Side-chain replacements in a minibinder against an N-acetyltransferase domain-containing protein

The target was an N-acetyltransferase domain-containing protein, with this sequence: MSPSLTVARIAARQGDVFRELRTASLREAPYAFGDTLEETLSADATTFDAKAALNAASTTSTTFILYTEGHPAGLIDACFDDTLARRAFVSDLWVAPAVRHLRGGELLVNTASEWLALGGATEVYAWIADSNRNAMRFYERLGFGPTGDHRPTARAQNQWETQLVRHVTSASAPPAG

The starting design was a three-helix minibinder of 63 residues: MSELEAFREYLKESYKDPEEAKKLYKSFLKIEKEGDGNYSKKVVREFLEVIEEFIEELEKESR

Predicted complex (target, then binder):
């Protein structure tokens, strides 16, 4: 019997869970995410409480948490960026190694994409570090392709990111009865 | 309900001490200032205004 996987939007009181998952992600892949491990460990507890409360309620940003057998085991951020184009992005995807074989990452990306689609998105974007070949292959397997845009990362000199995009549709309705 | 209504209910349930609410306010200011484009400044400002009103209510009740 495979362990059950669920995904739920972050709750306002889950600042500690958010911090624990983000810390675990940075310990595994220090250069794959926007924040460094040092910045995350030095952030006061209220910073994660504020982000959890914001992302539990906001219509322009959120966080989804993956659970295995009721235990938090991964997360993804989703947002509409603060530009005129109001592009929809996913970011900071992480799934704990012990459950990575269970397709939790795909479930997180698809859940976040559905939330963005309900908010009006027809495309979902991601910036992926050029050095993170596993993430690049993962997103490509899910149907993301390059937009042609590249940018330097602010975190390290001579580090670049490639922008990927996938078309999305609104969540499927149940079959008509 | 609206996202701001849900947030007000969270504040009422979770914050009884104005000093704790002020710490939360400072964290939202940091998100507004240092957000890397992942957070709408307009939306964060709306949340900040709710926290300001909430702090004022808490301070009136303590006197």
């Amino acid at each position: 019997m495979s362990p059950s996987l669920t995904v739920a939007r972050i709750a306002a009181r889950q600042g500690d869970v958010f911090r624990e998952l983000r810390t675990a992600s940075l310990r595994e892949a220090p250069y794959a995410f926007g924040d460094t491990l040092e910045e995350t460990l030095s952030a006061d507890a209220t910073t994660f409480d504020a982000k959890a409360a914001l992302n539990a309620a906001s219509t322009t940003s959120t966080t989804f948490i993956l659970y295995t057998e009721g235990h938090p085991a991964g997360l993804i951020d989703a947002c509409f960026d603060d530009t005129l184009a109001r592009r929809a992005f996913v970011s900071d995807l992480w799934v704990a190694p012990a459950v990575r074989h269970l397709r939790g990452g795909e479930l997180l990306v698809n859940t976040a994409s559905e939330w963005l689609a309900l908010g009006g998105a027809t495309e979902v974007y991601a910036w992926i570090a050029d050095s993170n070949r596993n993430a690049m292959r993962f997103y490509e397997r899910l149907g993301f392709g390059p937009t042609g845009d590249h940018r330097p990362t602010a975190r390290a000199q001579n580090q670049w990111e490639t922008q990927l995009v996938r078309h999305v549709t609104s969540a499927s309705a149940p079959p008509a009865g | 309900m609206s996202e701001l209504e849900a947030f007000r209910e969270y504040l009422k349930e979770s914050y009884k001490d104005p000093e704790e609410a002020k710490k939360l306010y400072k964290s939202f200011l940091k998100i507004e200032k240092e957000g890397d484009g992942n957070y709408s400044k307009k939306v964060v400002r709306e949340f900040l205004e709710v926290i300001e009103e909430f702090i004022e209510e808490l301070e009136k009740e303590s006197r």

The site centred on a target helix presenting Thr46, Ala50, Ala53, Leu54 and Ala57, a largely nonpolar face bordered by polar loops and charged residues. All conclusions about binding here come from computed structure predictions, and nothing was measured. Each trial was compared with the template, meaning the best design up to that point.

In the first trial, variant p.Phe28Arg + p.Gly37Asp + p.Lys41Glu behaved as a severely compromised binder in the prediction. Binder Phe28 had rested on target Ala50 and Leu54, Gly37 had grazed target Asp81 and Asp82, and the Lys41 backbone had hydrogen-bonded to that same Asp82. The variant could not be placed reliably. Burying arginine on a nonpolar patch could explain this, as could bringing acids near aspartates, but the effects were not separated.

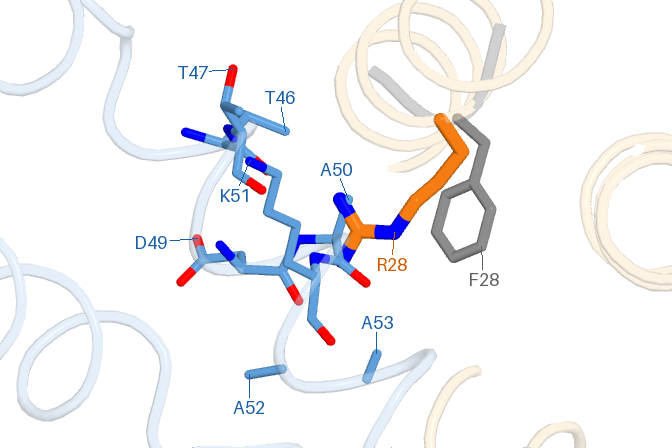
Replacement p.Phe28Arg laid onto the earlier pose, with the old side chain gray, the new one orange and target residues, including Ala50 and Ala53, blue. Here and below, any dashes link polar atoms that lie close in one sampled model; the text follows the consensus of the predictions, so the two can differ.

A note on p.Phe47Ser: predicted binding went down sharply. In the binder's third helix, Phe47 had covered target Leu54 and Ala57, whereas serine hardly reached Leu54. The binder shifted, gaining hydrogen bonds from its Glu3 but losing packing against target Ala12, Thr46 and Ala50. The ring probably helped seat the whole interface.

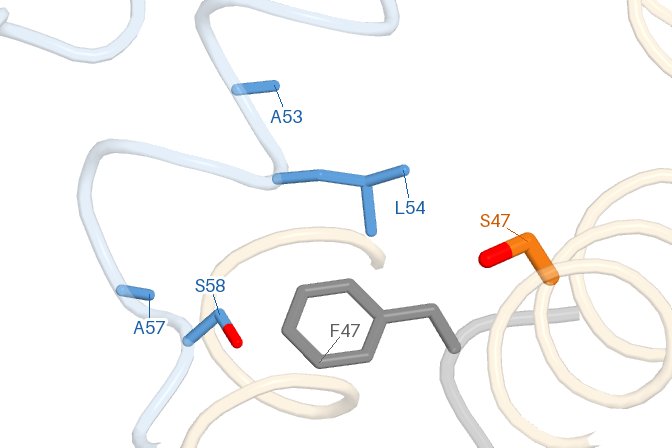
Replacement p.Phe47Ser with target Ala53, Leu54, Ala57 and Ser58.

On the next prediction, p.Phe7Trp + p.Tyr39His + p.Val43Ile would make binding much weaker. Binder Phe7 had lain against target Ala53 and Tyr39 against target Leu54 and Ser61, while Val43 had made only glancing contact. No dependable pose emerged, so the contacts could not show which replacement did the damage.

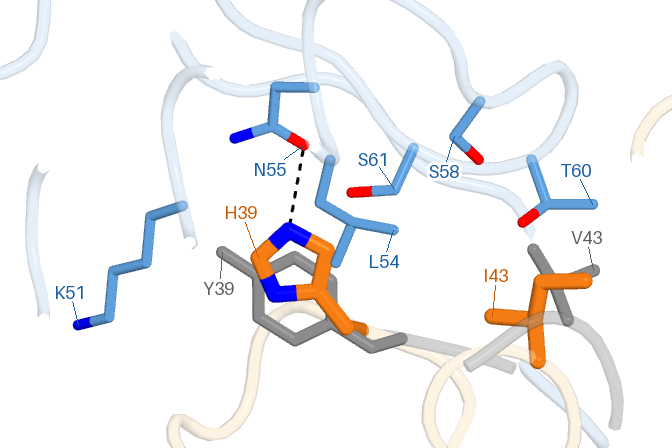
Replacements p.Tyr39His and p.Val43Ile near target Leu54, Thr60 and Ser61.

Following p.Tyr39Trp, modelled binding to the target was greatly reduced. The tyrosine, in the loop before the binder's third helix, had fitted against target Leu54 and Ser61, but tryptophan only brushed target Thr60. The larger ring system apparently could not occupy the same space.

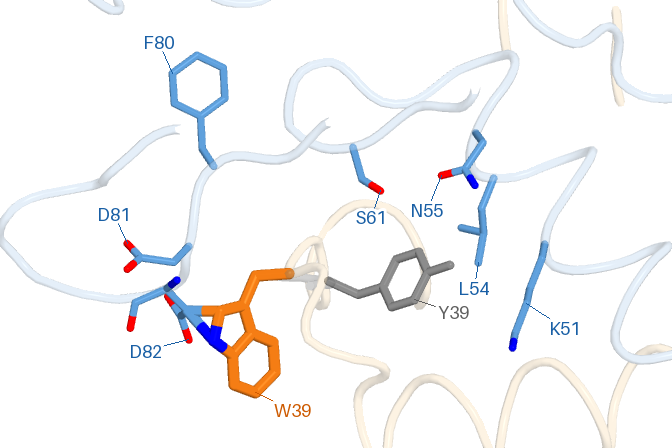
Replacement p.Tyr39Trp near target Leu54, Asn55 and Ser61.

The way I read the prediction, p.Ser27Met was a heavy loss for binding. Ser27, in the binder's second helix, had sat against target Thr46, and with methionine there was no trustworthy placement. I suspect the helices approached too closely to admit a long side chain.

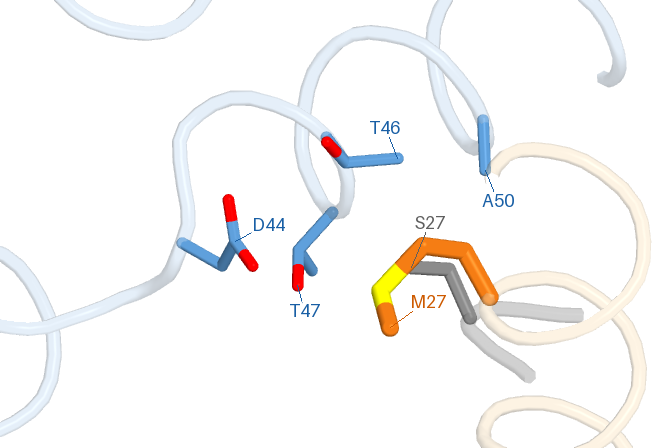
Replacement p.Ser27Met with target Asp44, Thr46, Thr47 and Ala50.

Computed binding under p.Asn38Ile was preserved. Isoleucine in this binder loop leaned on target Cys79 just as asparagine had, suggesting that the amide was dispensable. Binder Glu3 also picked up a hydrogen bond to the target Thr59 backbone, without evident benefit. The starting design remained the template.

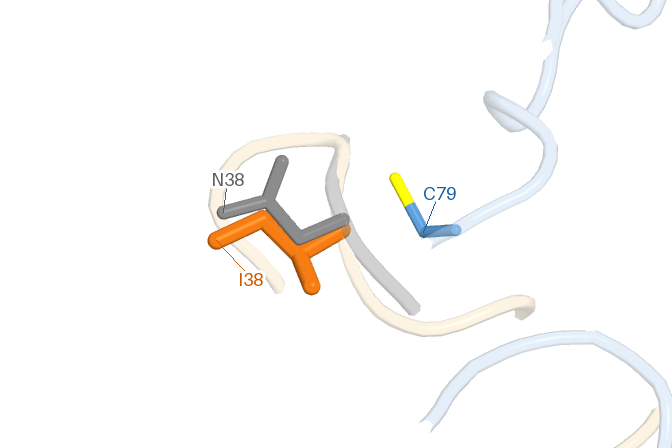
Replacement p.Asn38Ile with target Cys79.

Variant p.Gly37Glu behaved as an improved binder in the model. Where the loop glycine had merely skirted target Asp81 and Asp82, glutamate formed a salt bridge with target Arg151, the likeliest source of the gain. Elsewhere, binder Asn38 traded contact with target Cys79 for a hydrogen bond to target Asp77, and binder Glu3 moved from target Ala57 to Ser58 and Thr59. The earlier aspartate at position 37 had come with other replacements, so it said little about a shorter acid. This variant became the template.

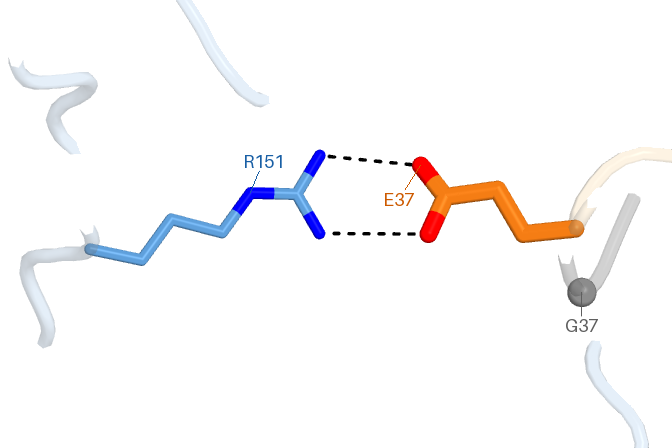
Replacement p.Gly37Glu with target Arg151.

As for p.Phe28Val, predicted binding went down a long way. Valine in the binder's second helix kept the contact with target Ala50 but no longer reached Leu54, and binder Ser40 lost its hydrogen bond to target Asp82. Being hydrophobic was apparently not enough without the reach to span both target residues.

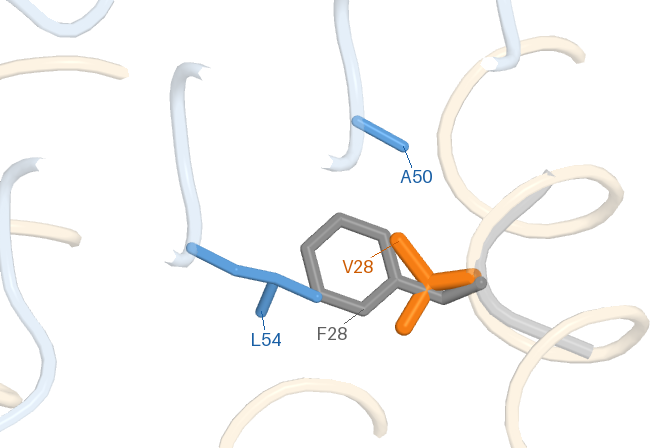
Replacement p.Phe28Val with target Ala50 and Leu54.

According to the prediction, p.Glu3Gln would make binding essentially no different. Near the start of the binder's first helix, glutamine kept glutamate's packing on target Ser58 and Thr59 and its hydrogen bonds to Thr59. An amide can accept such bonds too, so the charge seemed unnecessary. The template kept Glu3.

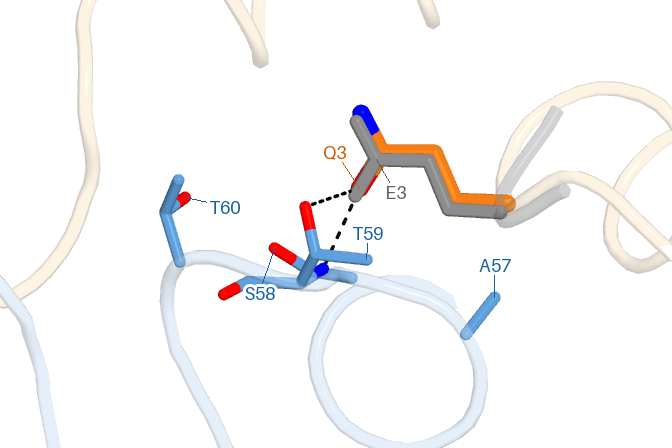
Replacement p.Glu3Gln near target Ser58 and Thr59.

After p.Ser40Tyr, computed binding was much reduced. The binder's loop serine had hydrogen-bonded to target Asp82, while tyrosine lay against target Thr60 instead. Binder Ile31 and Phe47 also lost contact with target Lys51 and Ser58, respectively. A short hydroxyl side chain probably suited this spot better than a bulky ring.

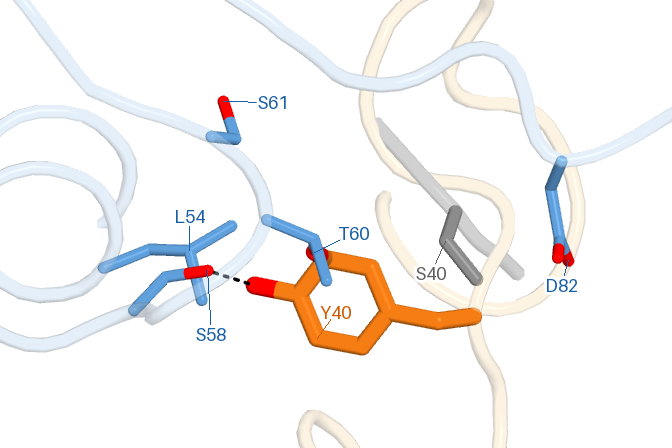
Replacement p.Ser40Tyr near target Thr60 and Asp82.

As I saw it, p.Ala6Lys + p.Glu9Gln + p.Ile51Leu was a predicted gain for binding. None of these binder positions had touched the target steadily, and Gln9 and Leu51 still did not. Lys6, in the first helix, now lay against target Ala57, although near the like charge of target Arg9. Binder Leu24, Ser27 and Tyr39 added contacts with target Asp49, Thr47 and Asn55, respectively. No single replacement could be credited, and all three entered the template.

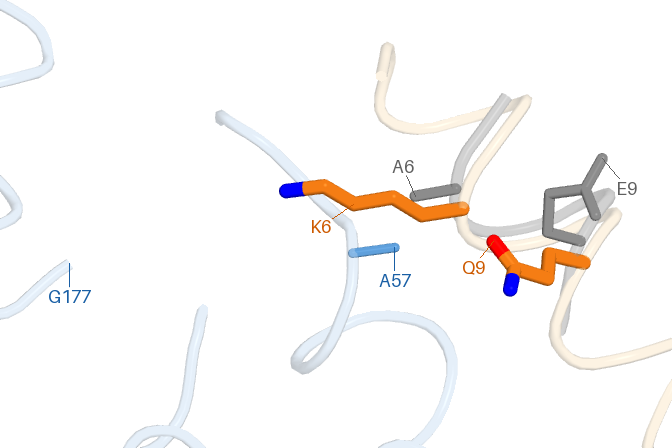
Replacements p.Ala6Lys and p.Glu9Gln with target Ala57 and Gly177.

Modelled binding under p.Glu3Asn + p.Asp36Ala + p.Phe47Val was badly impaired. Binder Glu3 had hydrogen-bonded to target Thr59, Asp36 had formed a salt bridge with target Lys51, and Phe47 had covered target Leu54 and Ala57. The variant gave no credible pose. Losing the ring was a plausible cause given the serine result, but the shortened hydrogen-bonding side chain or missing charge could have contributed.

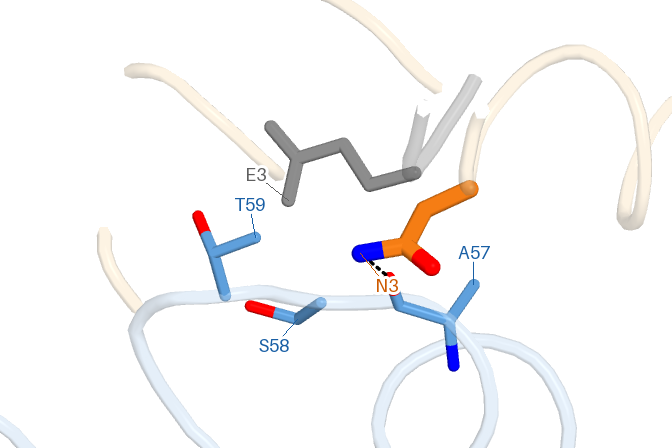
Replacement p.Glu3Asn with target Ala57, Ser58 and Thr59.

Variant p.Leu24Arg was predicted to be a heavily compromised binder. Leu24, in the binder's second helix, had nestled against target Asp49 and Ala50, and the arginine variant could not be positioned with confidence. Despite the nearby acid, this spot seemed to call for compact nonpolar packing.

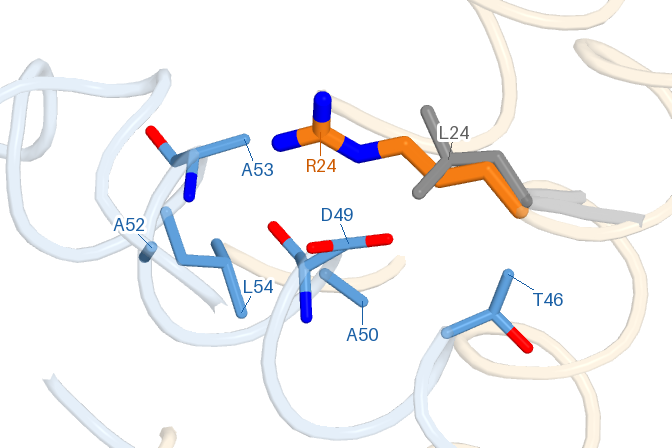
Replacement p.Leu24Arg laid onto the earlier pose, near target Thr46, Asp49 and Ala50.

A note on p.Ser27Gly: predicted binding went up. The binder's serine had hydrogen-bonded to target Thr46 and Thr47, whereas glycine only skimmed those residues and Ala50. Meanwhile, binder Ile31 gained packing on target Ala50. Taken with the methionine result, this suggested that room for the helices to settle together mattered more than the hydrogen bonds. Gly27 joined the template.

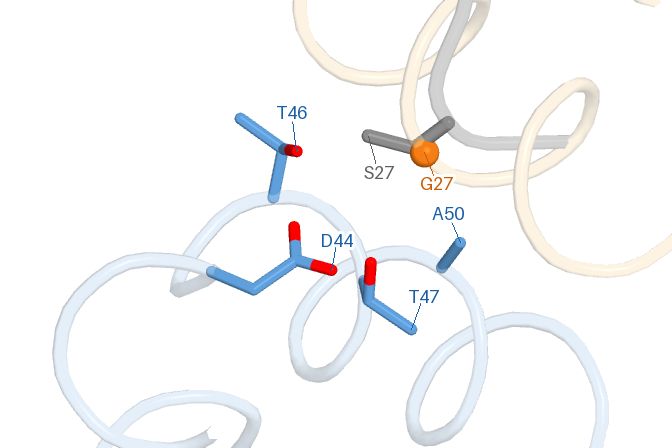
Replacement p.Ser27Gly with target Asp44, Thr46, Thr47 and Ala50.

On its prediction, p.Asn38Met would leave binding about the same. Binder Asn38 had by then been hydrogen-bonding to target Ser91, and methionine instead lay across target Ser61, Asp77 and Cys79. Hydrogen bonds to target Ser58 and Asn55 also disappeared, so added packing may have offset lost polar contacts. The template was unchanged.

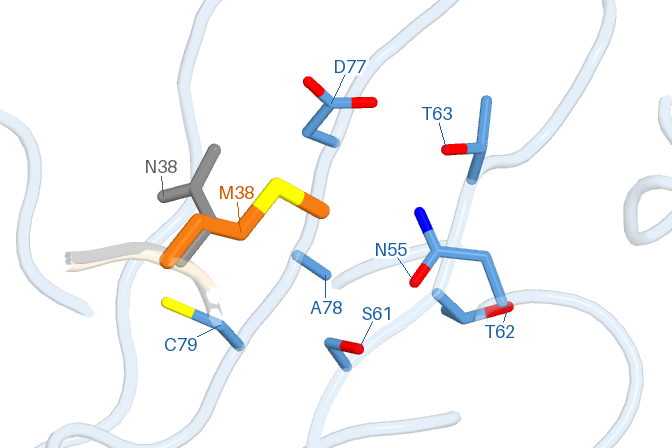
Replacement p.Asn38Met near target Ser61, Asp77 and Cys79.

Following p.Val43Leu, expected binding was practically unaltered. This side chain in the binder's third helix switched from target Thr60 to Leu54. Binder Asn38 exchanged its hydrogen bond to target Ser91 for a backbone one to Ser61, and binder Ser40 and Lys41 lost theirs to target Asp82, though Ser40 stayed in contact. The changes seemed to balance, and the template kept Val43.

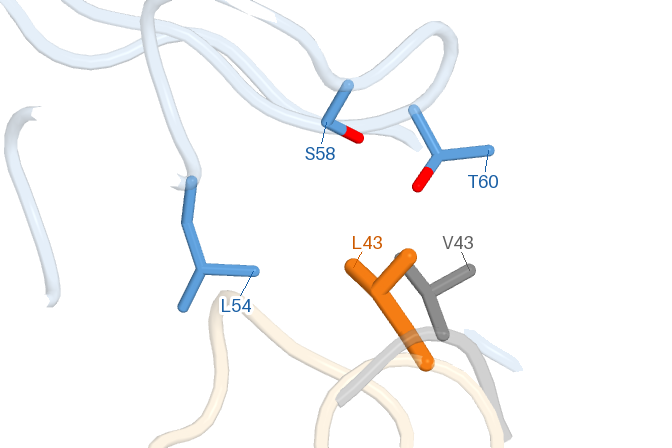
Replacement p.Val43Leu with target Leu54, Ser58 and Thr60.

The best design overall carried p.Ala6Lys + p.Glu9Gln + p.Ser27Gly + p.Gly37Glu + p.Ile51Leu. It had a confidently modelled interface and was predicted to bind far better than the start.

Its sequence was: MSELEKFRQYLKESYKDPEEAKKLYKGFLKIEKEGDENYSKKVVREFLEVLEEFIEELEKESR

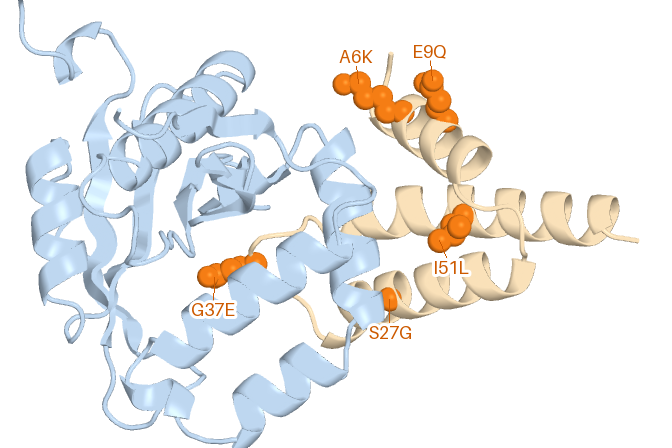
The whole final complex, with the target pale blue, the binder pale orange and side chains that differ from the start as orange spheres.

The predictions favored aromatic binder residues around target Leu54: Phe28 reaching to target Ala50, Phe47 to target Ala57, and Tyr39 to target Ser61. They also favored nonpolar Leu24, minimal bulk at binder position 27, a small side chain such as serine at 40, and glutamate at 37 to meet target Arg151. Binder Lys6, Gln9 and Leu51 were supported only as a group. There was latitude for glutamine at binder position 3, isoleucine or methionine at 38, and leucine at 43. The changes to avoid, on these predictions, were shrinking Phe28 or Phe47, putting arginine at 24, and adding bulk at 27, 39 or 40.